Engineer: The target is an SRPBCC family protein, with this sequence: MRTKTICIGSVFPSTADEIWDKIQHVKTLQYIAYPYATFSPLGNGDMTWKEGKIFKFRFKLFGFLSLGIHTINIMVFDKDALTIYTTESNKTVPVWNHRITMEETSKSSVKYTDEVEIDAGWKTIFVVAWAKMFYRHRQKKWLKILRKNN

The starting minibinder is: MDIYDFDFSPAAAREFRRLFRAGDEAALARFLYRRLSSTPEGRPAGAFIYRVARDQLRERRRRQ

Predicted complex (target, then binder):
Amino acid sequence: MRTKTICIGSVFPSTADEIWDKIQHVKTLQYIAYPYATFSPLGNGDMTWKEGKIFKFRFKLFGFLSLGIHTINIMVFDKDALTIYTTESNKTVPVWNHRITMEETSKSSVKYTDEVEIDAGWKTIFVVAWAKMFYRHRQKKWLKILRKNN
Amino acid sequence: MDIYDFDFSPAAAREFRRLFRAGDEAALARFLYRRLSSTPEGRPAGAFIYRVARDQLRERRRRQ
């Protein structure tokens, strides 16, 4: 088994508290992923992430190319450590581990990092290329939220 | 632009869906090539997206 790791970071003009208040909601994932990916929750369950819980979504690229059920298992959700770690999977990407870390670099700036491990067998290099674009897109969408004109 | 210029506008997403519904594999490949071939990461990302679309089109045909 051979995983590939990508690491994408940005400096956001915000505080860790502001980012945390938003990142805890499933709706935030849906906003920052759109239109590259859509996540439709299965059932009428919780719309707030919780450590130790498993969340399942209908996962589609660009709103119509189904990759089936995407599972997100919340392994670490720790505000004090400013760390989120999930193990995720779907039928196309069996290993999709995602660590989010934040570091306040000043009173009004936060270094935000997505660190992602992917294993999709022979498809891994192709999925990684898409994932780099996807996570860069997500960070651009974060900047749109955090520049306070919303 | 740069490697981050892959932006799937609502219009591009609608055209992609239209081509997928039409079932034209060659047109889908050309559509993705035109949008993604300008960057080193765009090419393999486009190949991934195309493969997903193509496999679903072929599955649809096999069921018919």
């Amino acid at each position: 088994m051979r995983t590939k790791t990508i690491c994408i970071g940005s400096v956001f003009p915000s505080t860790a508290d502001e980012i945390w208040d938003k990142i805890q909601h499933v709706k935030t994932l849906q906003y920052i992923a759109y239109p590259y990916a859509t996540f439709s929750p299965l059932g009428n369950g919780d719309m707030t992430w919780k450590e130790g819980k498993i969340f399942k979504f209908r996962f589609k690229l660009f709103g119509f190319l189904s990759l089936g059920i995407h599972t997100i298992n919340i392994m670490v959700f720790d505000k004090d450590a400013l760390t989120i770690y999930t193990t995720e999977s779907n039928k196309t990407v069996p290993v999709w581990n995602h660590r989010i870390t934040m570091e306040e670099t000043s009173k009004s700036s936060v270094k935000y990092t997505d660190e992602v491990e992917i294993d999709a067998g022979w498809k891994t290099i192709f999925v990684v290329a898409w994932a780099k674009m996807f996570y860069r897109h997500r960070q651009k969408k974060w900047l749109k939220i955090l520049r306070k004109n919303n | 632009m740069d490697i981050y210029d892959f932006d799937f506008s609502p219009a591009a997403a609608r055209e992609f869906r239209r081509l997928f519904r039409a079932g034209d594999e060659a047109a889908l490949a050309r559509f993705l090539y035109r949008r993604l071939s300008s960057t080193p990461e765009g090419r393999p990302a486009g190949a991934f997206i195309y493969r997903v679309a193509r496999d679903q089109l072929r599955e649809r045909r096999r069921r018919q």

Analyst: All structures and binding effects here are computed estimates that still need confirming by experiment.

Engineer: The first step is F20R, E41T and A53P. Binder Phe20 rests on target Phe64 and Leu65, binder Glu41 forms salt bridges with target Lys132 and Arg136, and binder Ala53 meets target Leu65. Say whether these substitutions raise binding.

Analyst: They don't; they lower predicted binding sharply, and no reliable pose emerges. Putting a charge against hydrophobic residues, removing salt bridges and placing proline in a helix could each contribute.

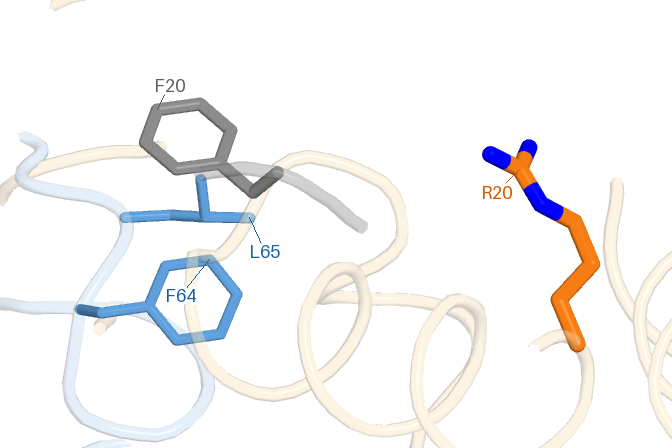
F20R is overlaid on the earlier pose near target Phe64 and Leu65, with the old side chain gray, the new one orange and target residues blue. Throughout, dashed lines are the polar contacts of just the one model drawn; some don't hold up in repeat predictions, and the text doesn't count them.

Engineer: Next come F16L, R17L and A47S. On the target, the phenylalanine touches Phe62, Phe64 and Leu65, the arginine Phe64, and the alanine Phe126. Is this variant an improvement?

Analyst: No, a large predicted regression. The binder cannot be placed with confidence. Changing neighboring residues may weaken its first helix's hold on target Phe64, but no single substitution can be blamed.

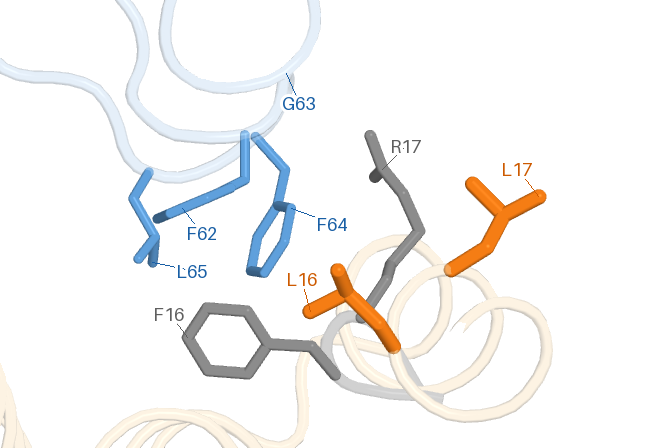
R17L and F16L are overlaid on the earlier pose beside target Phe62, Phe64 and Leu65.

Engineer: Binder Tyr4 lies against target Arg136 and makes a backbone hydrogen bond to Lys140, while binder Phe6 contacts target Tyr36 and Met133. Would Y4E with F6W outcompete the reference, our best design so far?

Analyst: Plausibly not; they look evenly matched in the predictions. Binder Glu4 has no stable contact, Trp6 keeps target Met133, and binder Asp7 gains a hydrogen bond to target His137. This loop's original contacts seem replaceable.

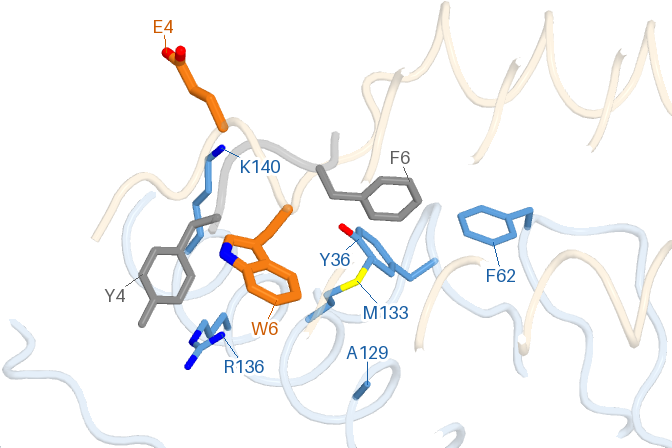
F6W and Y4E appear with target Tyr36, Met133, Arg136 and Lys140.

Engineer: Now D7W, A45M and I49W. The aspartate grazes target Tyr36, the alanine sits on Ala129 and Trp130, and the isoleucine on Phe62 and Trp130. If built, would this beat the reference?

Analyst: Probably not; it is expected to fall short. Binder Trp7 reaches target Phe62, Met45 meets target Phe126 and Ala129, and Trp49 meets target Leu61, Leu65 and Trp130. The binder shifts and loses some third-helix contacts, perhaps because the added bulk displaces that helix.

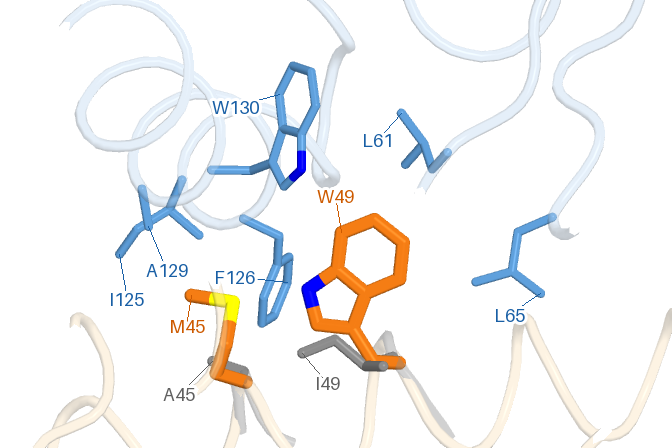
A45M and I49W are shown near target Leu61, Leu65, Phe126, Ala129 and Trp130, with the old binder overlaid on the new pose.

Engineer: Binder Phe6 touches target Tyr36 and Met133, binder Phe8 target Phe62, and binder Ile49 target Phe62 and Trp130. Tell me whether F6L, F8Y and I49A leave binding better or worse.

Analyst: Far worse, by prediction, with no dependable pose. One possible cause is that alanine leaves a gap where isoleucine fills the space between the target's aromatic rings.

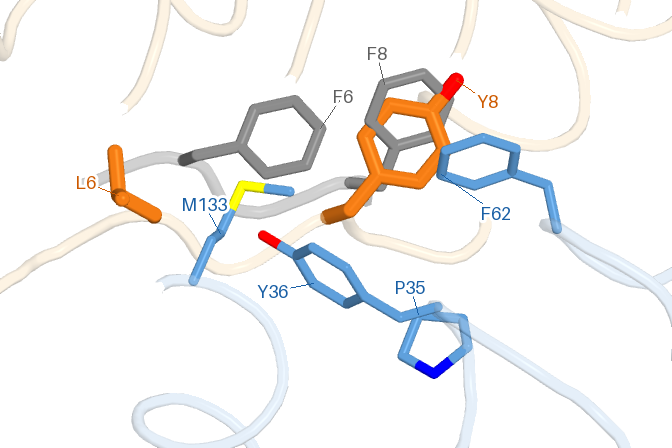
F8Y and F6L are shown with target Pro35, Tyr36, Phe62 and Met133.

Engineer: Take F20Y, A27G and Q56N. The phenylalanine rests on target Phe64 and Leu65, the alanine has no lasting contact, and the glutamine hydrogen-bonds to the backbone of target Ser66. Does binding get worse or better?

Analyst: Far better, the predictions say, so this becomes the reference. Binder Tyr20 retains the same partners, Gly27 stays out of contact, and Asn56 keeps the hydrogen bond while also nestling against target Ser66. Binder Arg51 gains target Trp122, and binder Val52 gains target Leu65. The shorter amide may let the third helix sit closer, though its effect isn't isolated.

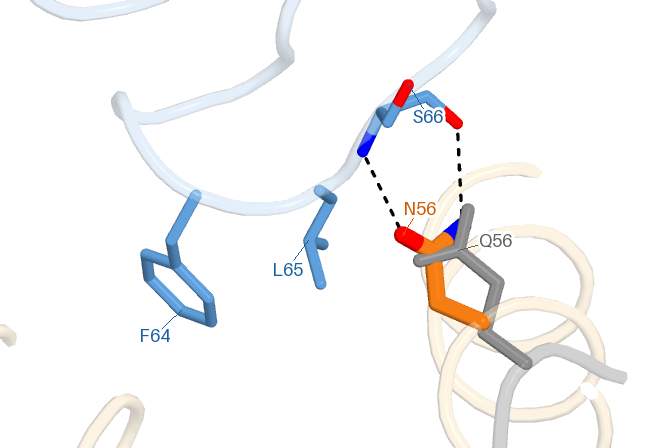
Q56N appears beside target Phe64, Leu65 and Ser66.

Engineer: Here binder Phe16 covers target Phe62, Phe64 and Leu65, and binder Glu41 touches target Lys132 and pairs with Arg136. Say whether F16W with E41I raises binding.

Analyst: It doesn't; computed binding falls steeply. In a shifted pose, the tryptophan holds only target Phe64, and the isoleucine touches Ala129 and Lys132 with no salt bridge. An oversized ring and the lost charge are both plausible causes.

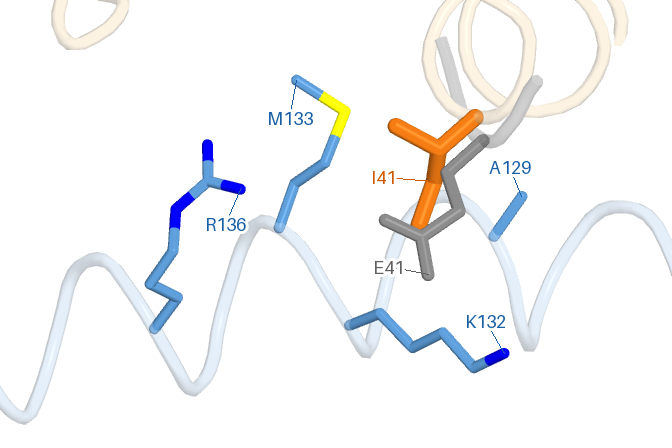
E41I is shown with target Ala129, Lys132, Met133 and Arg136.

Engineer: Binder Ala45 sits on target Ala129 and Trp130, and binder Arg51 on target Trp122. Do A45I and R51F represent an improvement?

Analyst: No; modelled binding is neither better nor worse. Both positions keep their partners, and the phenylalanine adds target Phe126. Binder Asp55 gains a salt bridge to target Lys123, but binder Ile49 loses target Trp130, among other exchanges that may cancel out.

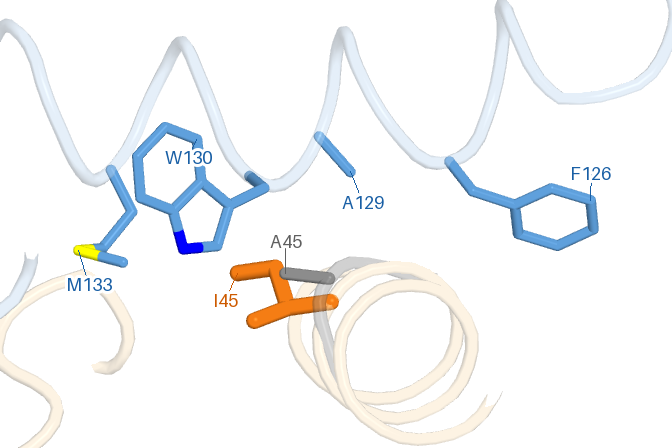
A45I appears among target Phe126, Ala129, Trp130 and Met133.

Engineer: Binder Tyr4 now only brushes target Arg136 and Lys140, and binder Thr39 has no regular partner. Would Y4D with T39S outcompete the reference?

Analyst: Plausibly not; the prediction is a tie. The aspartate skims target Tyr36, Met133, Arg136 and Lys140, and the serine stays unengaged. Neither loop position seems to contribute much.

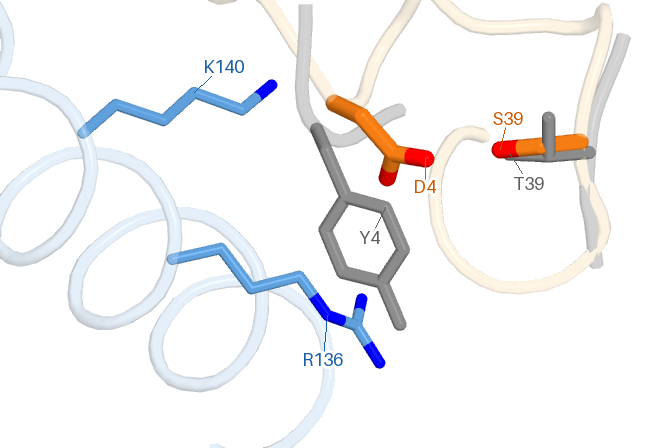
Y4D and T39S are shown with target Arg136 and Lys140.

Engineer: F16Q replaces the ring on target Phe62, Phe64 and Leu65, and E41W replaces the acid beside target Lys132 and Arg136. If built, would this variant beat the reference?

Analyst: Probably not; it is predicted to fall far short, without a trustworthy pose. Polar glutamine presumably suits the hydrophobic patch poorly, and tryptophan cannot form a salt bridge.

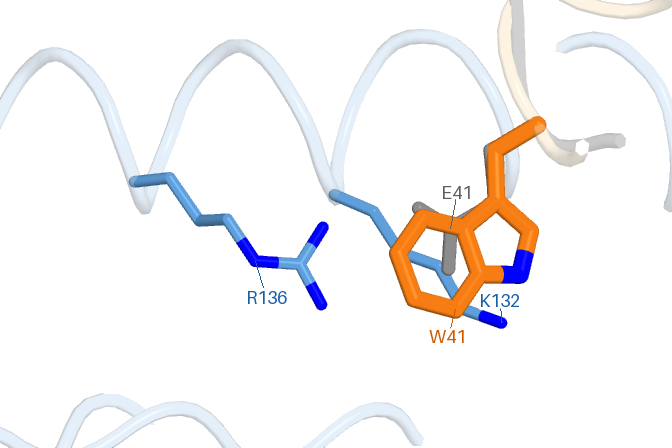
E41W appears beside target Lys132 and Arg136.

Engineer: Binder Pro44 contacts target Phe126 and Ala129, and binder Ala45 contacts target Ala129 and Trp130. Do P44Y and A45V leave binding better or worse?

Analyst: Neither; predicted binding looks about equal. The tyrosine lies on target Ile125 and Phe126, and the valine keeps the alanine's partners. Binder position 45 apparently tolerates branched hydrophobic side chains.

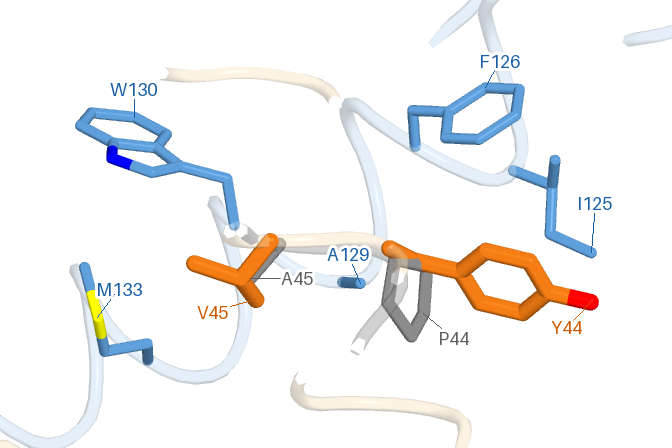
A45V and P44Y are shown against target Ile125, Phe126, Ala129 and Trp130.

Engineer: Binder Glu41 engages target Lys132 and Arg136, while binder Val52 sits among target Leu61, Leu65 and Leu67. Does binding get worse or better with E41A and V52N?

Analyst: Much worse, by the computed estimate. The alanine hardly reaches target Ala129, while the asparagine touches Leu65 and Leu67 and hydrogen-bonds to Thr92. The pose moves, and binder Phe16 loses target Phe64 and Leu65. The new bond probably cannot repay a lost salt bridge and a polar group among leucines.

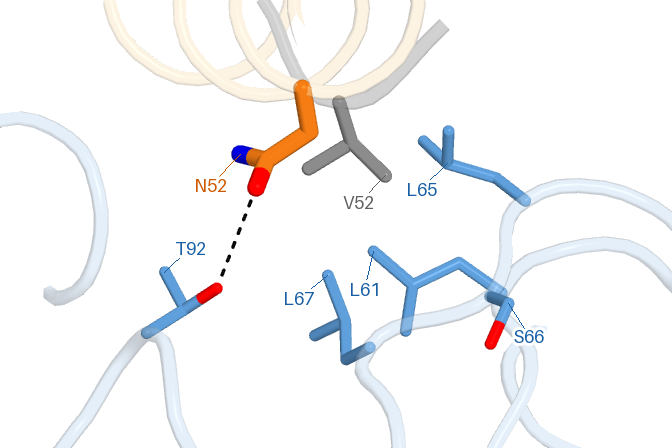
V52N appears with target Leu61, Leu65, Leu67 and Thr92.

Engineer: The next step is I3Y with Y20W. The isoleucine has no stable contact, and the tyrosine at 20 rests on target Phe64 and Leu65. Say whether this raises binding.

Analyst: It doesn't; it lowers predicted binding. Binder Tyr3 finds no partner, and Trp20 sits on target Gly63 and Phe64. Binder Phe16 and Arg17 both lose target Phe64, suggesting that the larger ring disrupts its neighbors' fit.

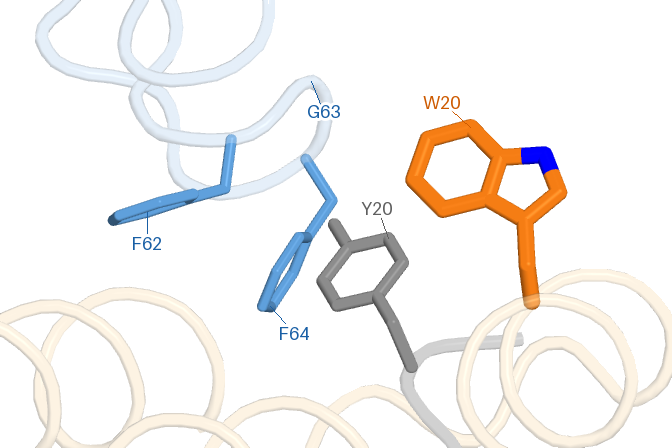
Y20W is shown near target Phe62, Gly63 and Phe64, with the old binder overlaid on the new pose.

Engineer: Binder Arg17 leans on target Phe64, and binder Arg51 on target Trp122. Are R17I and R51L an improvement?

Analyst: No, a predicted regression. Both new side chains keep those partners, while binder Phe48 trades target Thr92 for Leu61 and Leu67. The contacts don't explain the decline.

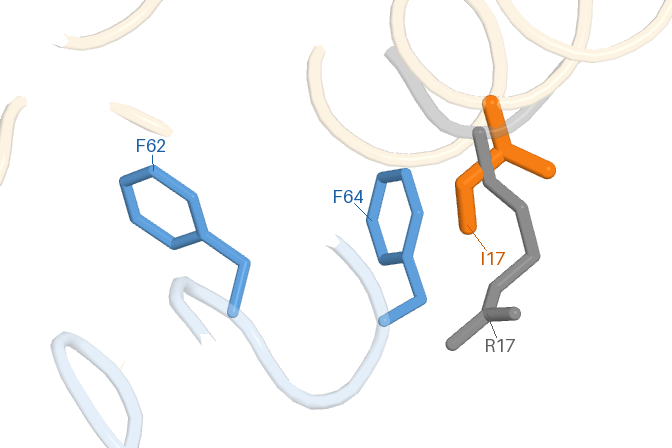
R17I appears beside target Phe62 and Phe64.

Engineer: Binder Ile3 is unengaged, while binder Phe6 touches target Met133 and makes a backbone hydrogen bond to Tyr36. Would I3M with F6M outcompete the reference?

Analyst: No, it is expected to lose. Both methionines reach target Pro35, and binder Met6 also meets target Tyr36 and Phe62. But the binder shifts, taking its Phe16 off target Phe62, Phe64 and Leu65. The new loop contacts seem to cost more valuable ones.

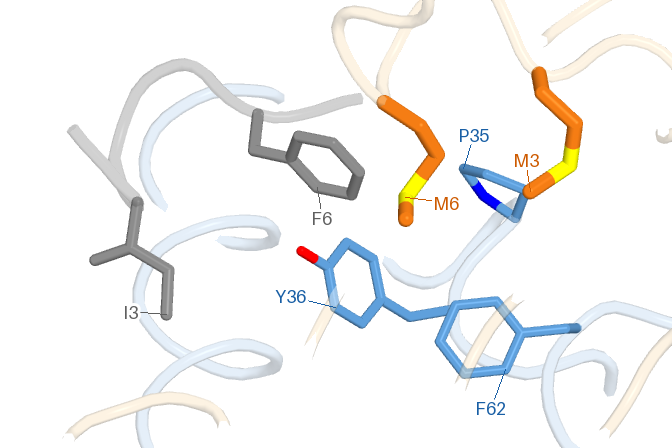
F6M and I3M are shown near target Pro35, Tyr36 and Phe62, with the old binder overlaid on the new pose.

Engineer: Consider F16M, I49Y and A53Y. On the target, the phenylalanine covers Phe62, Phe64 and Leu65, the isoleucine Phe62 and Trp130, and the alanine Leu65. If built, would this beat the reference?

Analyst: Probably not; the prediction puts it far behind. The methionine keeps only target Phe62. Both new tyrosines touch target Leu65, and binder Tyr49 also meets target Leu61 and Phe62 and hydrogen-bonds to Trp130. As the pose shifts, binder Arg17 and Tyr20 lose their hold, so the bulk may be crowding out the first helix.

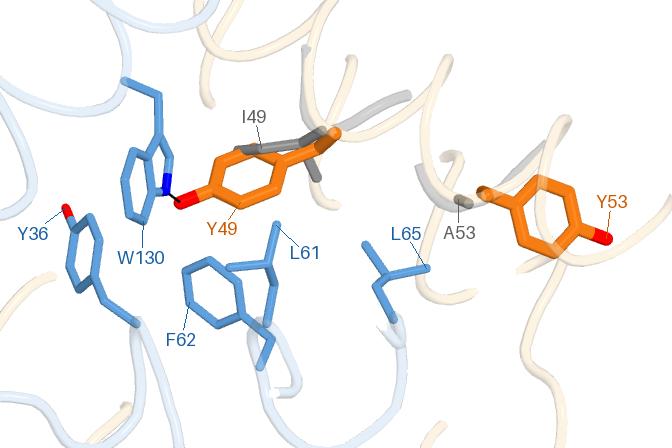
I49Y and A53Y appear with target Leu61, Phe62, Leu65 and Trp130.

Engineer: Binder Ala13 has no lasting contact, and binder Val52 meets target Leu61, Leu65 and Leu67. Tell me whether A13V and V52A leave binding better or worse.

Analyst: Better, as modelled, and both carry forward into the reference. Binder Val13 reaches target Pro35, while Ala52 only grazes the leucines. Binder Asp5 gains a salt bridge to target Lys140, and binder Phe48 gains target Leu61. The benefit could come from the added contacts, an easier fit at binder position 52, or both.

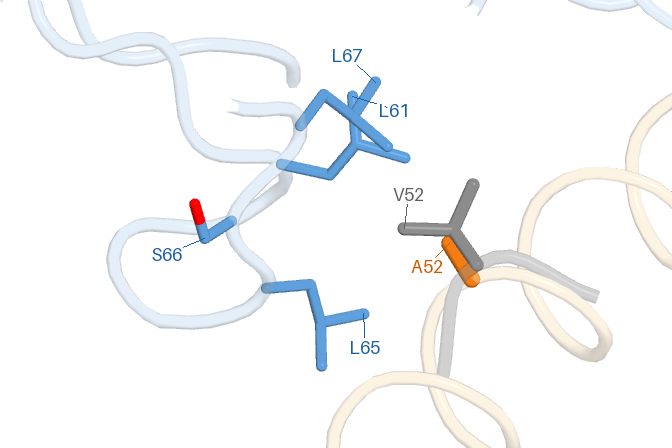
V52A is shown facing target Leu61, Leu65, Ser66 and Leu67.

Engineer: In this reference, binder Phe6 has no consistent partner, and binder Pro44 touches target Phe126 and Ala129. Does binding get worse or better with F6S and P44L?

Analyst: Better, according to the prediction, making this the reference. The serine is unengaged, the leucine keeps the proline's partners, and binder Glu41 adds target Ala129. Leucine may cover that surface more fully, and serine may suit a free loop, but their effects aren't separated.

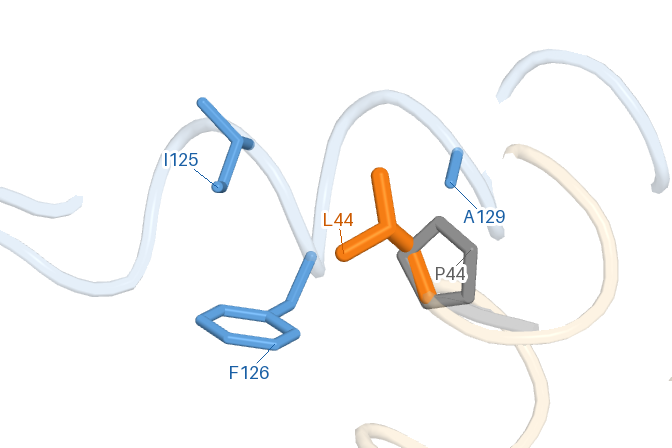
P44L appears against target Ile125, Phe126 and Ala129.

Engineer: Binder Asp7 lacks a stable contact, and binder Phe16 still covers target Phe62, Phe64 and Leu65. Say whether D7E with F16L raises binding.

Analyst: It doesn't; predicted binding is flat, so the reference stands. The glutamate brushes target Met133, and the leucine keeps Phe62 and Phe64. Binder Val13 picks up target Phe62, perhaps compensating for the smaller side chain. The earlier variant containing F16L lacks that valine and also changes binder Arg17 and Ala47.

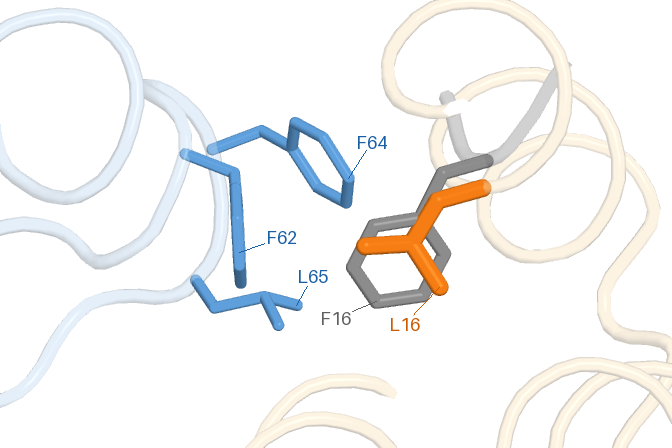
F16L is shown with target Phe62, Phe64 and Leu65.

Engineer: Which design is best overall?

Analyst: The one carrying F6S, A13V, F20Y, A27G, P44L, V52A and Q56N. It is predicted to bind far better than the start, with a confidently modelled interface: MDIYDSDFSPAAVREFRRLYRAGDEAGLARFLYRRLSSTPEGRLAGAFIYRAARDNLRERRRRQ

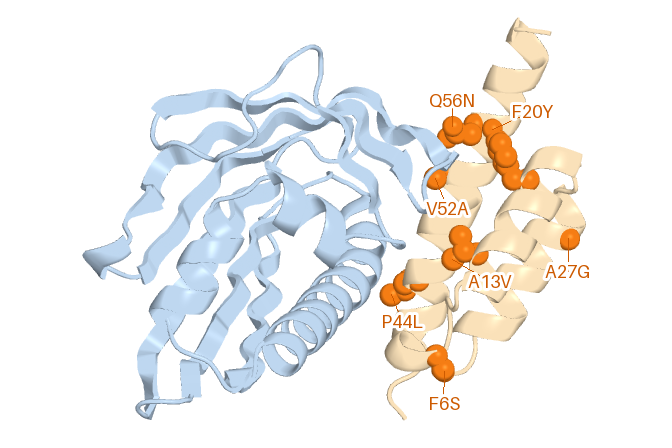
The final complex shows the target in pale blue and the binder in pale orange, with side chains that differ from the start as orange spheres.

Engineer: What does this target want from a binder?

Analyst: The predictions favor hydrophobic cover of two patches, with polar contacts at the edges. Target Phe62, Phe64 and Leu65 take the binder's first helix: phenylalanine at 16, or leucine in a suitable setting, arginine at 17 and tyrosine at 20. Nearby, binder Phe8 and Val13 extend the interface to target Tyr36 and Pro35.

The target helix bearing Phe126, Ala129 and Trp130 takes the binder's third helix: leucine at 44, a small or branched residue at 45, isoleucine at 49, and Phe48, which makes broad contact but is never varied. Alanine suits binder positions 52 and 53. At the edges, binder Glu41 pairs with target Lys132 and Arg136, and binder Asn56 bonds to the backbone of target Ser66.

Because substitutions come in groups, each preference is an inference. Still, predicted binding falls in every variant that replaces binder Arg17, Glu41, Ile49 or Ala53. The predictions favor keeping those, and avoiding tryptophan at binder positions 16 and 20, polar amides at 16 and 52, and new contacts that pull the first helix off its patch.